The target is hydroxymyristoyl-ACP dehydratase from Aeromonas, possibly a single domain of it. The site is a largely helical surface with adjoining loops, and the binder is a 114-residue nanobody.

Target sequence: MDSSLLPALLARQVTSDGVQLLLHLSADLPWFAGHFPGAPLLPGVTQLQLAIHFARAEKLFTGEFQGMDQLKFQRPLRPDDRCWLILRAHGDGQLRFEYRLGSAEDVDTLPLASNGRVKLS

Starting nanobody: QVQLVETGGGLVQPGGSLRLSCTASGFPFSISIMTWYRQAPGKQRELVAVIMGLGNIPRYTDSVRGRFTISRDNTKNMVYLQMNSLKPEDTAVYYCNVIDDDSWGQGTQVTVSS

Modelled complex:
Amino acid sequence: MDSSLLPALLARQVTSDGVQLLLHLSADLPWFAGHFPGAPLLPGVTQLQLAIHFARAEKLFTGEFQGMDQLKFQRPLRPDDRCWLILRAHGDGQLRFEYRLGSAEDVDTLPLASNGRVKLS
Amino acid sequence: QVQLVETGGGLVQPGGSLRLSCTASGFPFSISIMTWYRQAPGKQRELVAVIMGLGNIPRYTDSVRGRFTISRDNTKNMVYLQMNSLKPEDTAVYYCNVIDDDSWGQGTQVTVSS
């Protein structure tokens, strides 16, 4: 029922310190609306919110949001893009995320769109 | 466990206004994505509005955009739906929820009739 509000999960891979998720950013996602007319982009705060949402769904942390740092947004995420969301947790209350453009399974070859660190308690 | 209590529904004439409230508990509210859905008799439950926890970013379906306003108060664990310029087709039971949860409250009935 809520799948129209979240990127579609196309693939899921467990890694040594977390998970990586292949997402399809459907043009129908409501988060594109108004940001920006004529050139829709997924807002940076939406990217962060979705990273937190998926990390909690994957049970990578259980605490509350305490802050964020090291945020970089280098390439836009656009309607109908496919991207990998890479989530890493180290057990110290920190969650690292990256978005990489494309769908190739060797994610390190893909262009970095954004990354950051979330502090959780 | 997720608990959701909707209030504020009632009977109103076309063109009127109502404000719905949702009290939420059992999950980390301030970072959650919260929704309002509605269900008219004989129809499927449909999305009305959604609001992110980070940045309090709202989004609306076309049928309510410009008439309804979703908001939240993270200090009170509350979500609101201000409904203006109500139409008979807005008649439904309204439900709030946290995204991807399959638990639902009892909802609150909104009836718009002349």

All structures and binding outcomes here are computed predictions, and none comes from an experiment. Residues are numbered sequentially along each chain, not by an antibody scheme. Each variant adds mutations to the template, meaning the best nanobody so far.

Problem. What does p.Leu54Ile, in CDR2, do to binding?

Solution. It is predicted to strengthen binding, and this variant becomes the template. Ile54 keeps the backbone hydrogen bond to target Gln49 and the packing against Leu48, Gln49 and Phe65, and also reaches target Ile52. Binder Met52 picks up target Val45. Branching nearer the backbone probably fits this hydrophobic patch better.

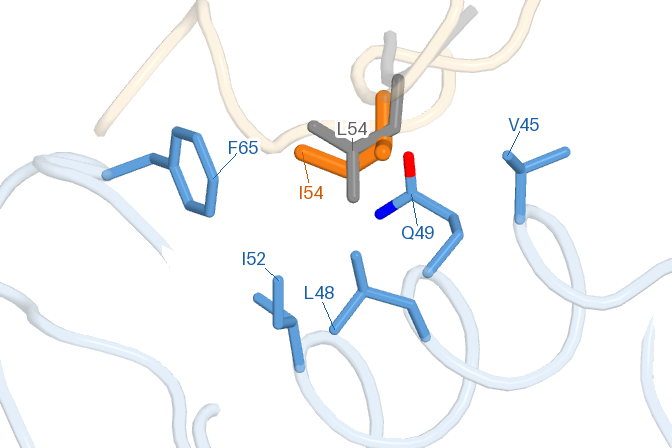
The p.Leu54Ile mutation near target Leu48, Gln49, Ile52 and Phe65, with the old side chain gray, the new one orange and target residues blue. Throughout, dashed lines are the polar contacts of just the one model drawn; a bond that most other predictions lack is treated as absent in the text.

Problem. How does the CDR2 pair p.Met52His + p.Arg59Tyr fare?

Solution. Predicted binding is reduced. His52 gains a hydrogen bond to target Thr46 but leaves Val45. Tyr59 touches only target Pro30, giving up arginine's packing on Trp31 and its hydrogen bonds to the Pro30 and Ala33 backbone. Either mutation could be responsible.

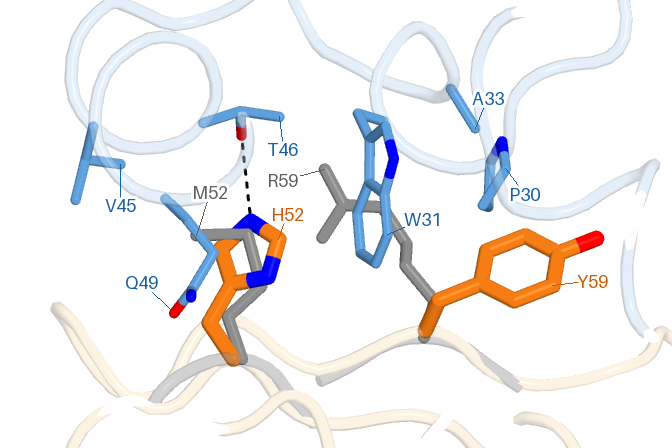
The p.Met52His + p.Arg59Tyr pair with target Pro30, Trp31, Ala33, Val45 and Thr46.

Problem. What follows from p.Arg59Trp alone?

Solution. A large predicted loss follows. Tryptophan likewise keeps only target Pro30. Arginine's flexible side chain ends in several hydrogen-bond donors suited to backbone carbonyls, an arrangement that a rigid ring apparently cannot reproduce.

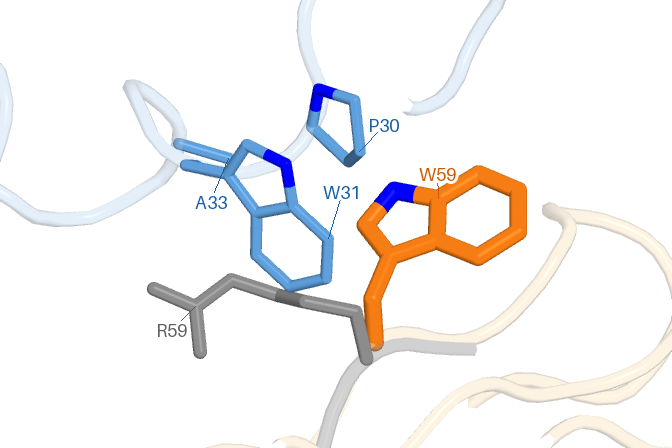
The p.Arg59Trp mutation beside target Pro30, Trp31 and Ala33.

Problem. What happens with p.Ile31Leu + p.Asp100Tyr, in CDR1 and CDR3?

Solution. Predicted binding is greatly reduced. Leu31 retains isoleucine's contacts and adds target Arg56. Tyr100 rests on target Leu6, losing aspartate's hydrogen bond to His53 and the backbone bond to Asp2. This points toward position 100, though the pair does not isolate it.

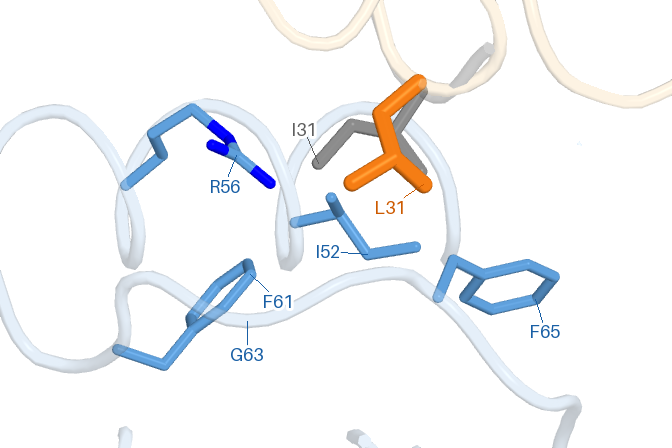
The p.Ile31Leu mutation among target Ile52, Arg56, Phe61 and Phe65.

Problem. How does p.Met52Leu, in CDR2, compare with the template?

Solution. Predicted binding is essentially unchanged, and the template keeps methionine. Leucine still lies against target Trp31, Thr46 and Gln49 but misses Val45, suggesting that this last contact matters little.

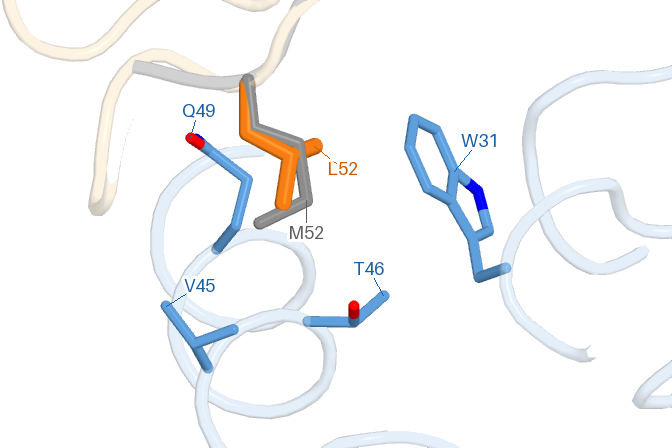
The p.Met52Leu mutation with target Trp31, Val45, Thr46 and Gln49.

Problem. What is the effect of p.Pro28Thr + p.Ile54Leu, in CDR1 and CDR2?

Solution. The pair is predicted to weaken binding. Position 28 shifts from target Arg56 to Glu64, while position 54 loses target Ile52. Restoring leucine undoes the earlier gain and plausibly contributes, leaving threonine's own effect unknown.

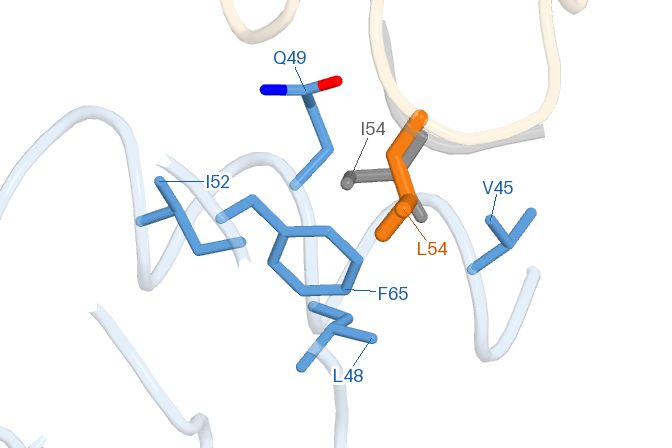
The p.Ile54Leu mutation near target Leu48, Gln49, Ile52 and Phe65.

Problem. Within CDR1, what does p.Ser30Ala + p.Ile31Tyr do?

Solution. It gives a predicted loss. Ala30 lacks serine's hydrogen bonds to target Glu64. Tyr31 stays on target Phe65 but leaves Ile52 and Phe61, and binder Ile54 loses target Ile52 and Phe65. The ring may be too bulky for this shared patch, although the missing bonds could also matter.

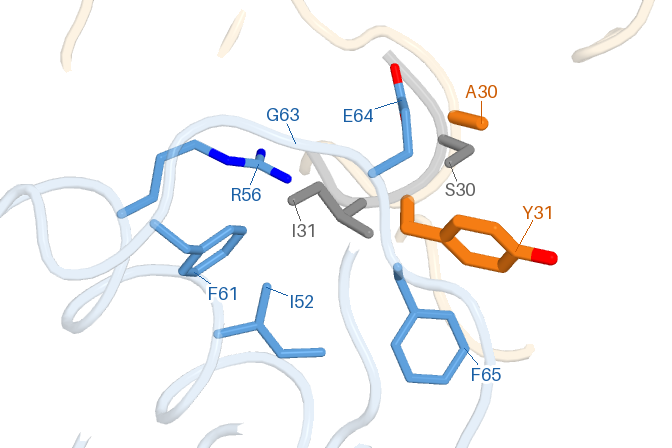
The p.Ser30Ala + p.Ile31Tyr pair with target Ile52, Phe61, Glu64 and Phe65.

Problem. What comes of p.Thr35Ser + p.Val50Thr, in CDR1 and CDR2?

Solution. Predicted binding is reduced, with little explanation in the contacts. Position 35 still grazes target Leu5, and Thr50 meets target Leu5 and Trp31 as valine did. Placing a hydroxyl against these nonpolar side chains may carry a cost.

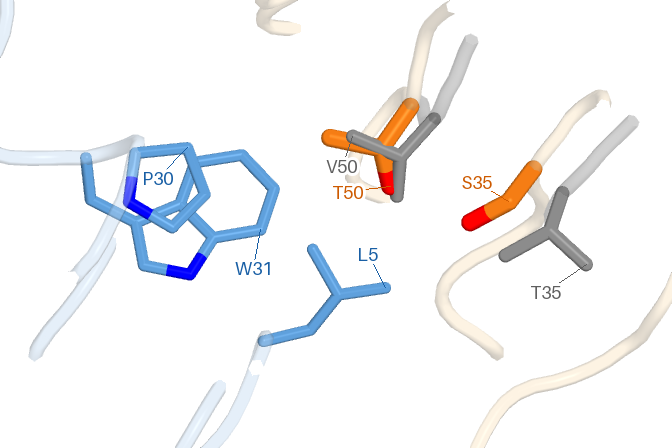
The p.Thr35Ser + p.Val50Thr pair beside target Leu5, Pro30 and Trp31.

Problem. How does p.Pro28Arg, in CDR1, affect binding?

Solution. It is predicted to weaken binding. Arginine keeps proline's packing on target Arg56 and adds a salt bridge to Glu64 and hydrogen bonds to Arg56 and the Thr62 backbone. These extra contacts do not explain the loss.

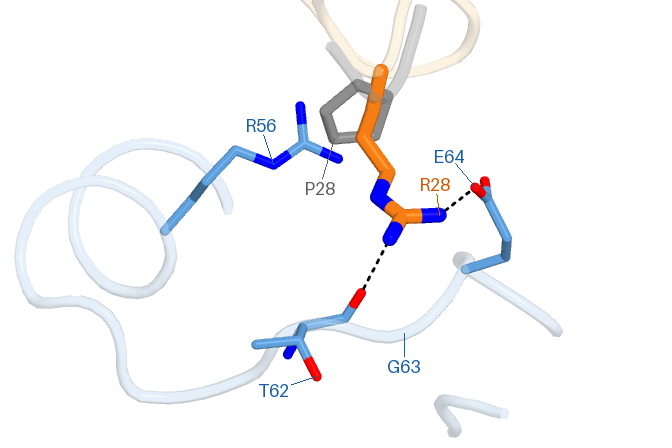
The p.Pro28Arg mutation with target Arg56, Thr62, Gly63 and Glu64.

Problem. What about p.Pro28Gln + p.Ile99Val, in CDR1 and CDR3?

Solution. The result is a predicted gain, and both mutations enter the template. Gln28 leaves target Arg56 to lie against Glu64 and hydrogen-bond to the Gly63 and Phe65 backbone. The smaller Val99 keeps target Asp2 and Leu6 but drops Leu5. The amide's new bonds are a plausible cause, but neither mutation is tested alone.

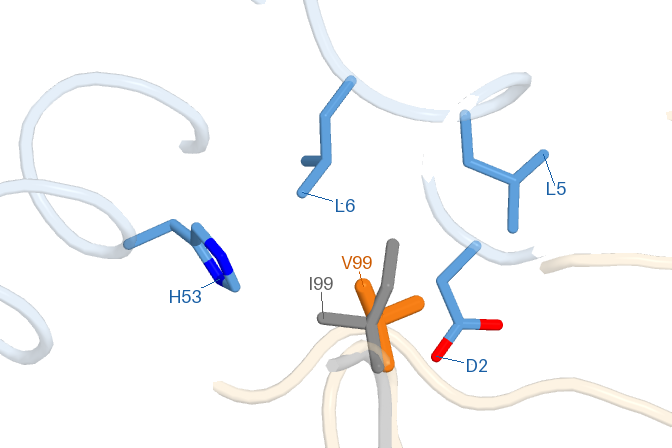
The p.Ile99Val mutation near target Asp2, Leu5, Leu6 and His53.

Problem. How does p.Ile31Asn + p.Ile54Lys, in CDR1 and CDR2, fare?

Solution. Predicted binding is sharply reduced. The variant cannot be placed reliably on the target, so its contacts are unknown. Both isoleucines cover target Ile52 and Phe65 in the template, and polar or charged replacements probably suit that oily surface poorly.

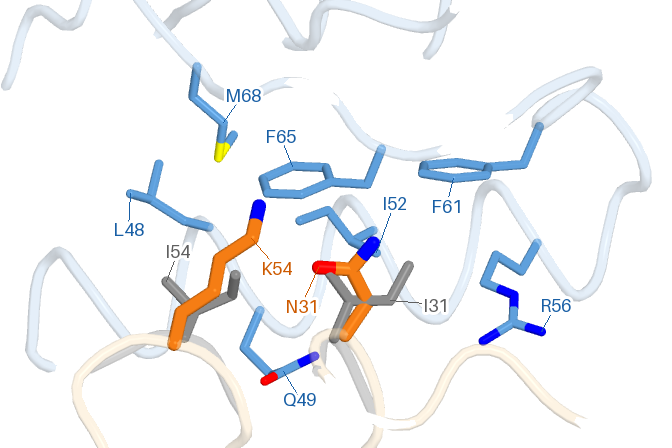
The p.Ile31Asn + p.Ile54Lys pair laid onto the template's pose, near target Gln49, Ile52, Phe61 and Phe65.

Problem. What results from p.Ile57Tyr + p.Val99Asn, in CDR2 and CDR3?

Solution. The predicted loss is large. Position 57 trades target Val45 for Trp31 and Pro43, and position 99 trades target Asp2 and Leu6 for His53. Binder Tyr37 and Asp100 both lose their hydrogen bonds to target Asp2, suggesting a wider disturbance that either mutation might cause.

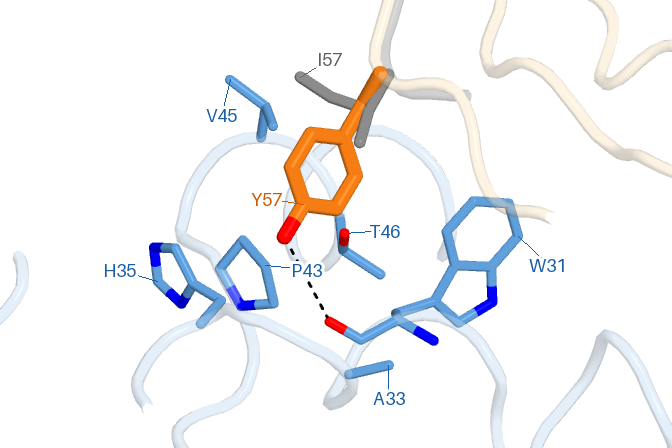
The p.Ile57Tyr mutation with target Trp31, Pro43 and Val45.

Problem. In CDR2, what does p.Arg59Ile do?

Solution. It is predicted to weaken binding greatly. Isoleucine preserves packing on target Pro30 and Trp31, but cannot donate arginine's hydrogen bonds to the backbone of Pro30, Trp31 and Ala33. Packing alone therefore seems insufficient here.

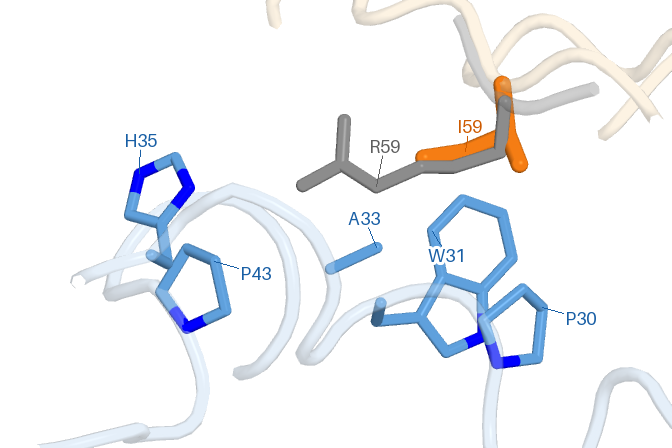
The p.Arg59Ile mutation beside target Pro30, Trp31 and Ala33.

Problem. What is the outcome of p.Ile31Phe + p.Arg59Lys, in CDR1 and CDR2?

Solution. Predicted binding is much reduced. Like tyrosine before it, Phe31 misses target Ile52 and Phe61, while binder Ile54 again loses target Ile52 and Phe65. Lys59 keeps the positive charge but bonds only to the backbone of target Ala33. Both changes may contribute.

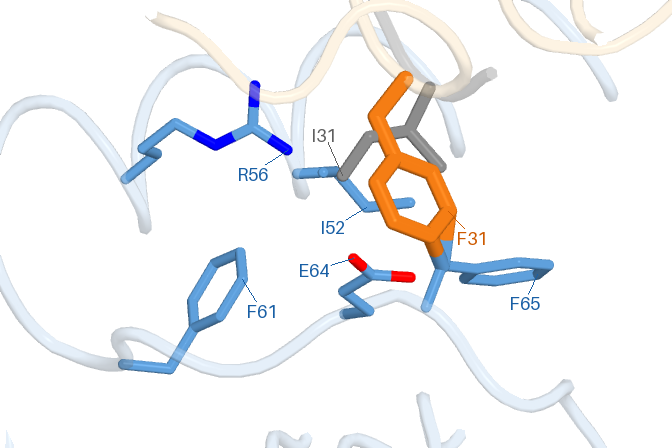
The p.Ile31Phe mutation among target Ile52, Phe61, Glu64 and Phe65.

Problem. How does p.Val50Asn + p.Asp100Glu, in CDR2 and CDR3, compare?

Solution. It brings a large predicted loss. The polar Asn50 loses target Trp31. The longer Glu100 forms a salt bridge with target Arg56 but abandons Asp2 and His53. The new ion pair apparently cannot offset these losses, whose separate costs are unknown.

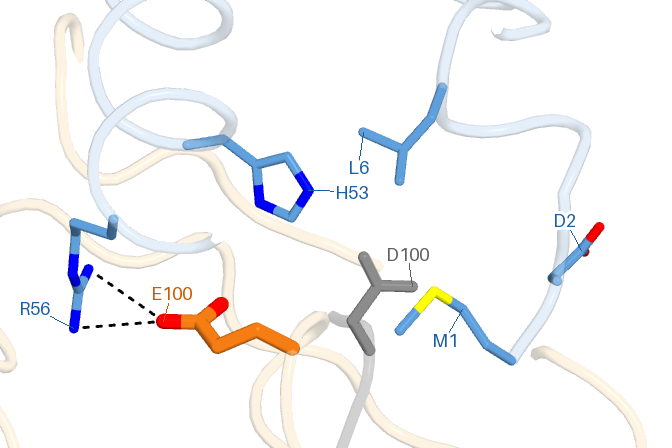
The p.Asp100Glu mutation near target Asp2, His53 and Arg56.

Problem. What happens with p.Ile33Tyr, in CDR1?

Solution. It is predicted to weaken binding severely. Tyrosine keeps target Gln49 and adds Trp31. Elsewhere, hydrogen bonds vanish from binder Gln28 to target Phe65 and from binder Tyr37 to target Asp2. The larger ring may shift how the whole nanobody sits.

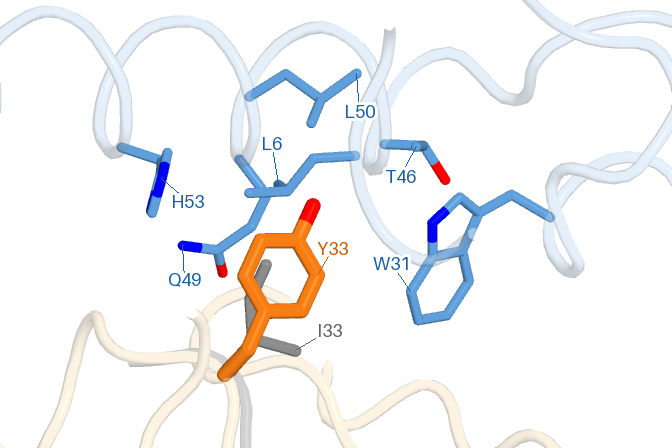
The p.Ile33Tyr mutation with target Trp31, Thr46, Gln49 and His53.

The best design overall carries p.Pro28Gln + p.Leu54Ile + p.Ile99Val. Its predicted binding is improved over the start, and its interface is modelled with confidence.

Final sequence: QVQLVETGGGLVQPGGSLRLSCTASGFQFSISIMTWYRQAPGKQRELVAVIMGIGNIPRYTDSVRGRFTISRDNTKNMVYLQMNSLKPEDTAVYYCNVVDDDSWGQGTQVTVSS

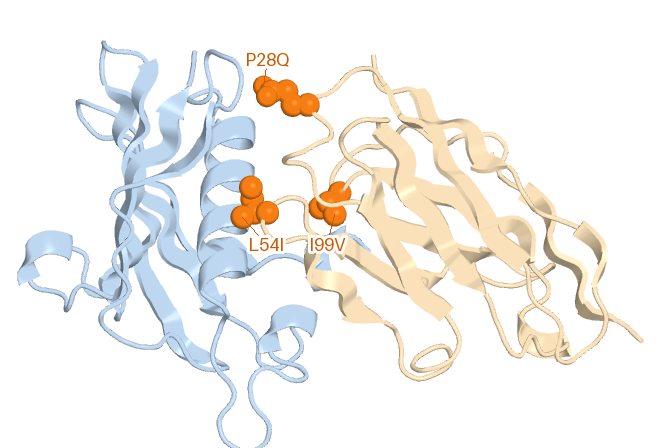
The final complex, with the target pale blue, the binder pale orange and the side chains changed from the start as orange spheres.

For this target, the predictions favor aliphatic packing bordered by hydrogen bonds. Binder Ile31 and Ile54 cover the patch around target Ile52 and Phe65, while their backbones and that of binder Gly53 bond to target Gln49. Binder Val50 and Met52 lie against target Trp31, with leucine tolerated in place of the methionine.

Among the polar contacts, the clearest preference is for arginine at binder position 59, bonding to the target backbone around Trp31. Evidence from paired mutations also favors binder Gln28, bonded to the backbone flanking target Glu64, together with binder Val99, and keeping binder Asp100 beside target Asp2 and His53.

The predictions argue against tyrosine at binder position 33, arginine at 28 and replacing Arg59. Less certainly, because these mutations come in pairs, they also disfavor aromatic rings at 31 and polar side chains at 31, 50, 54 and 99. Added contacts, even salt bridges, do not by themselves bring a predicted gain.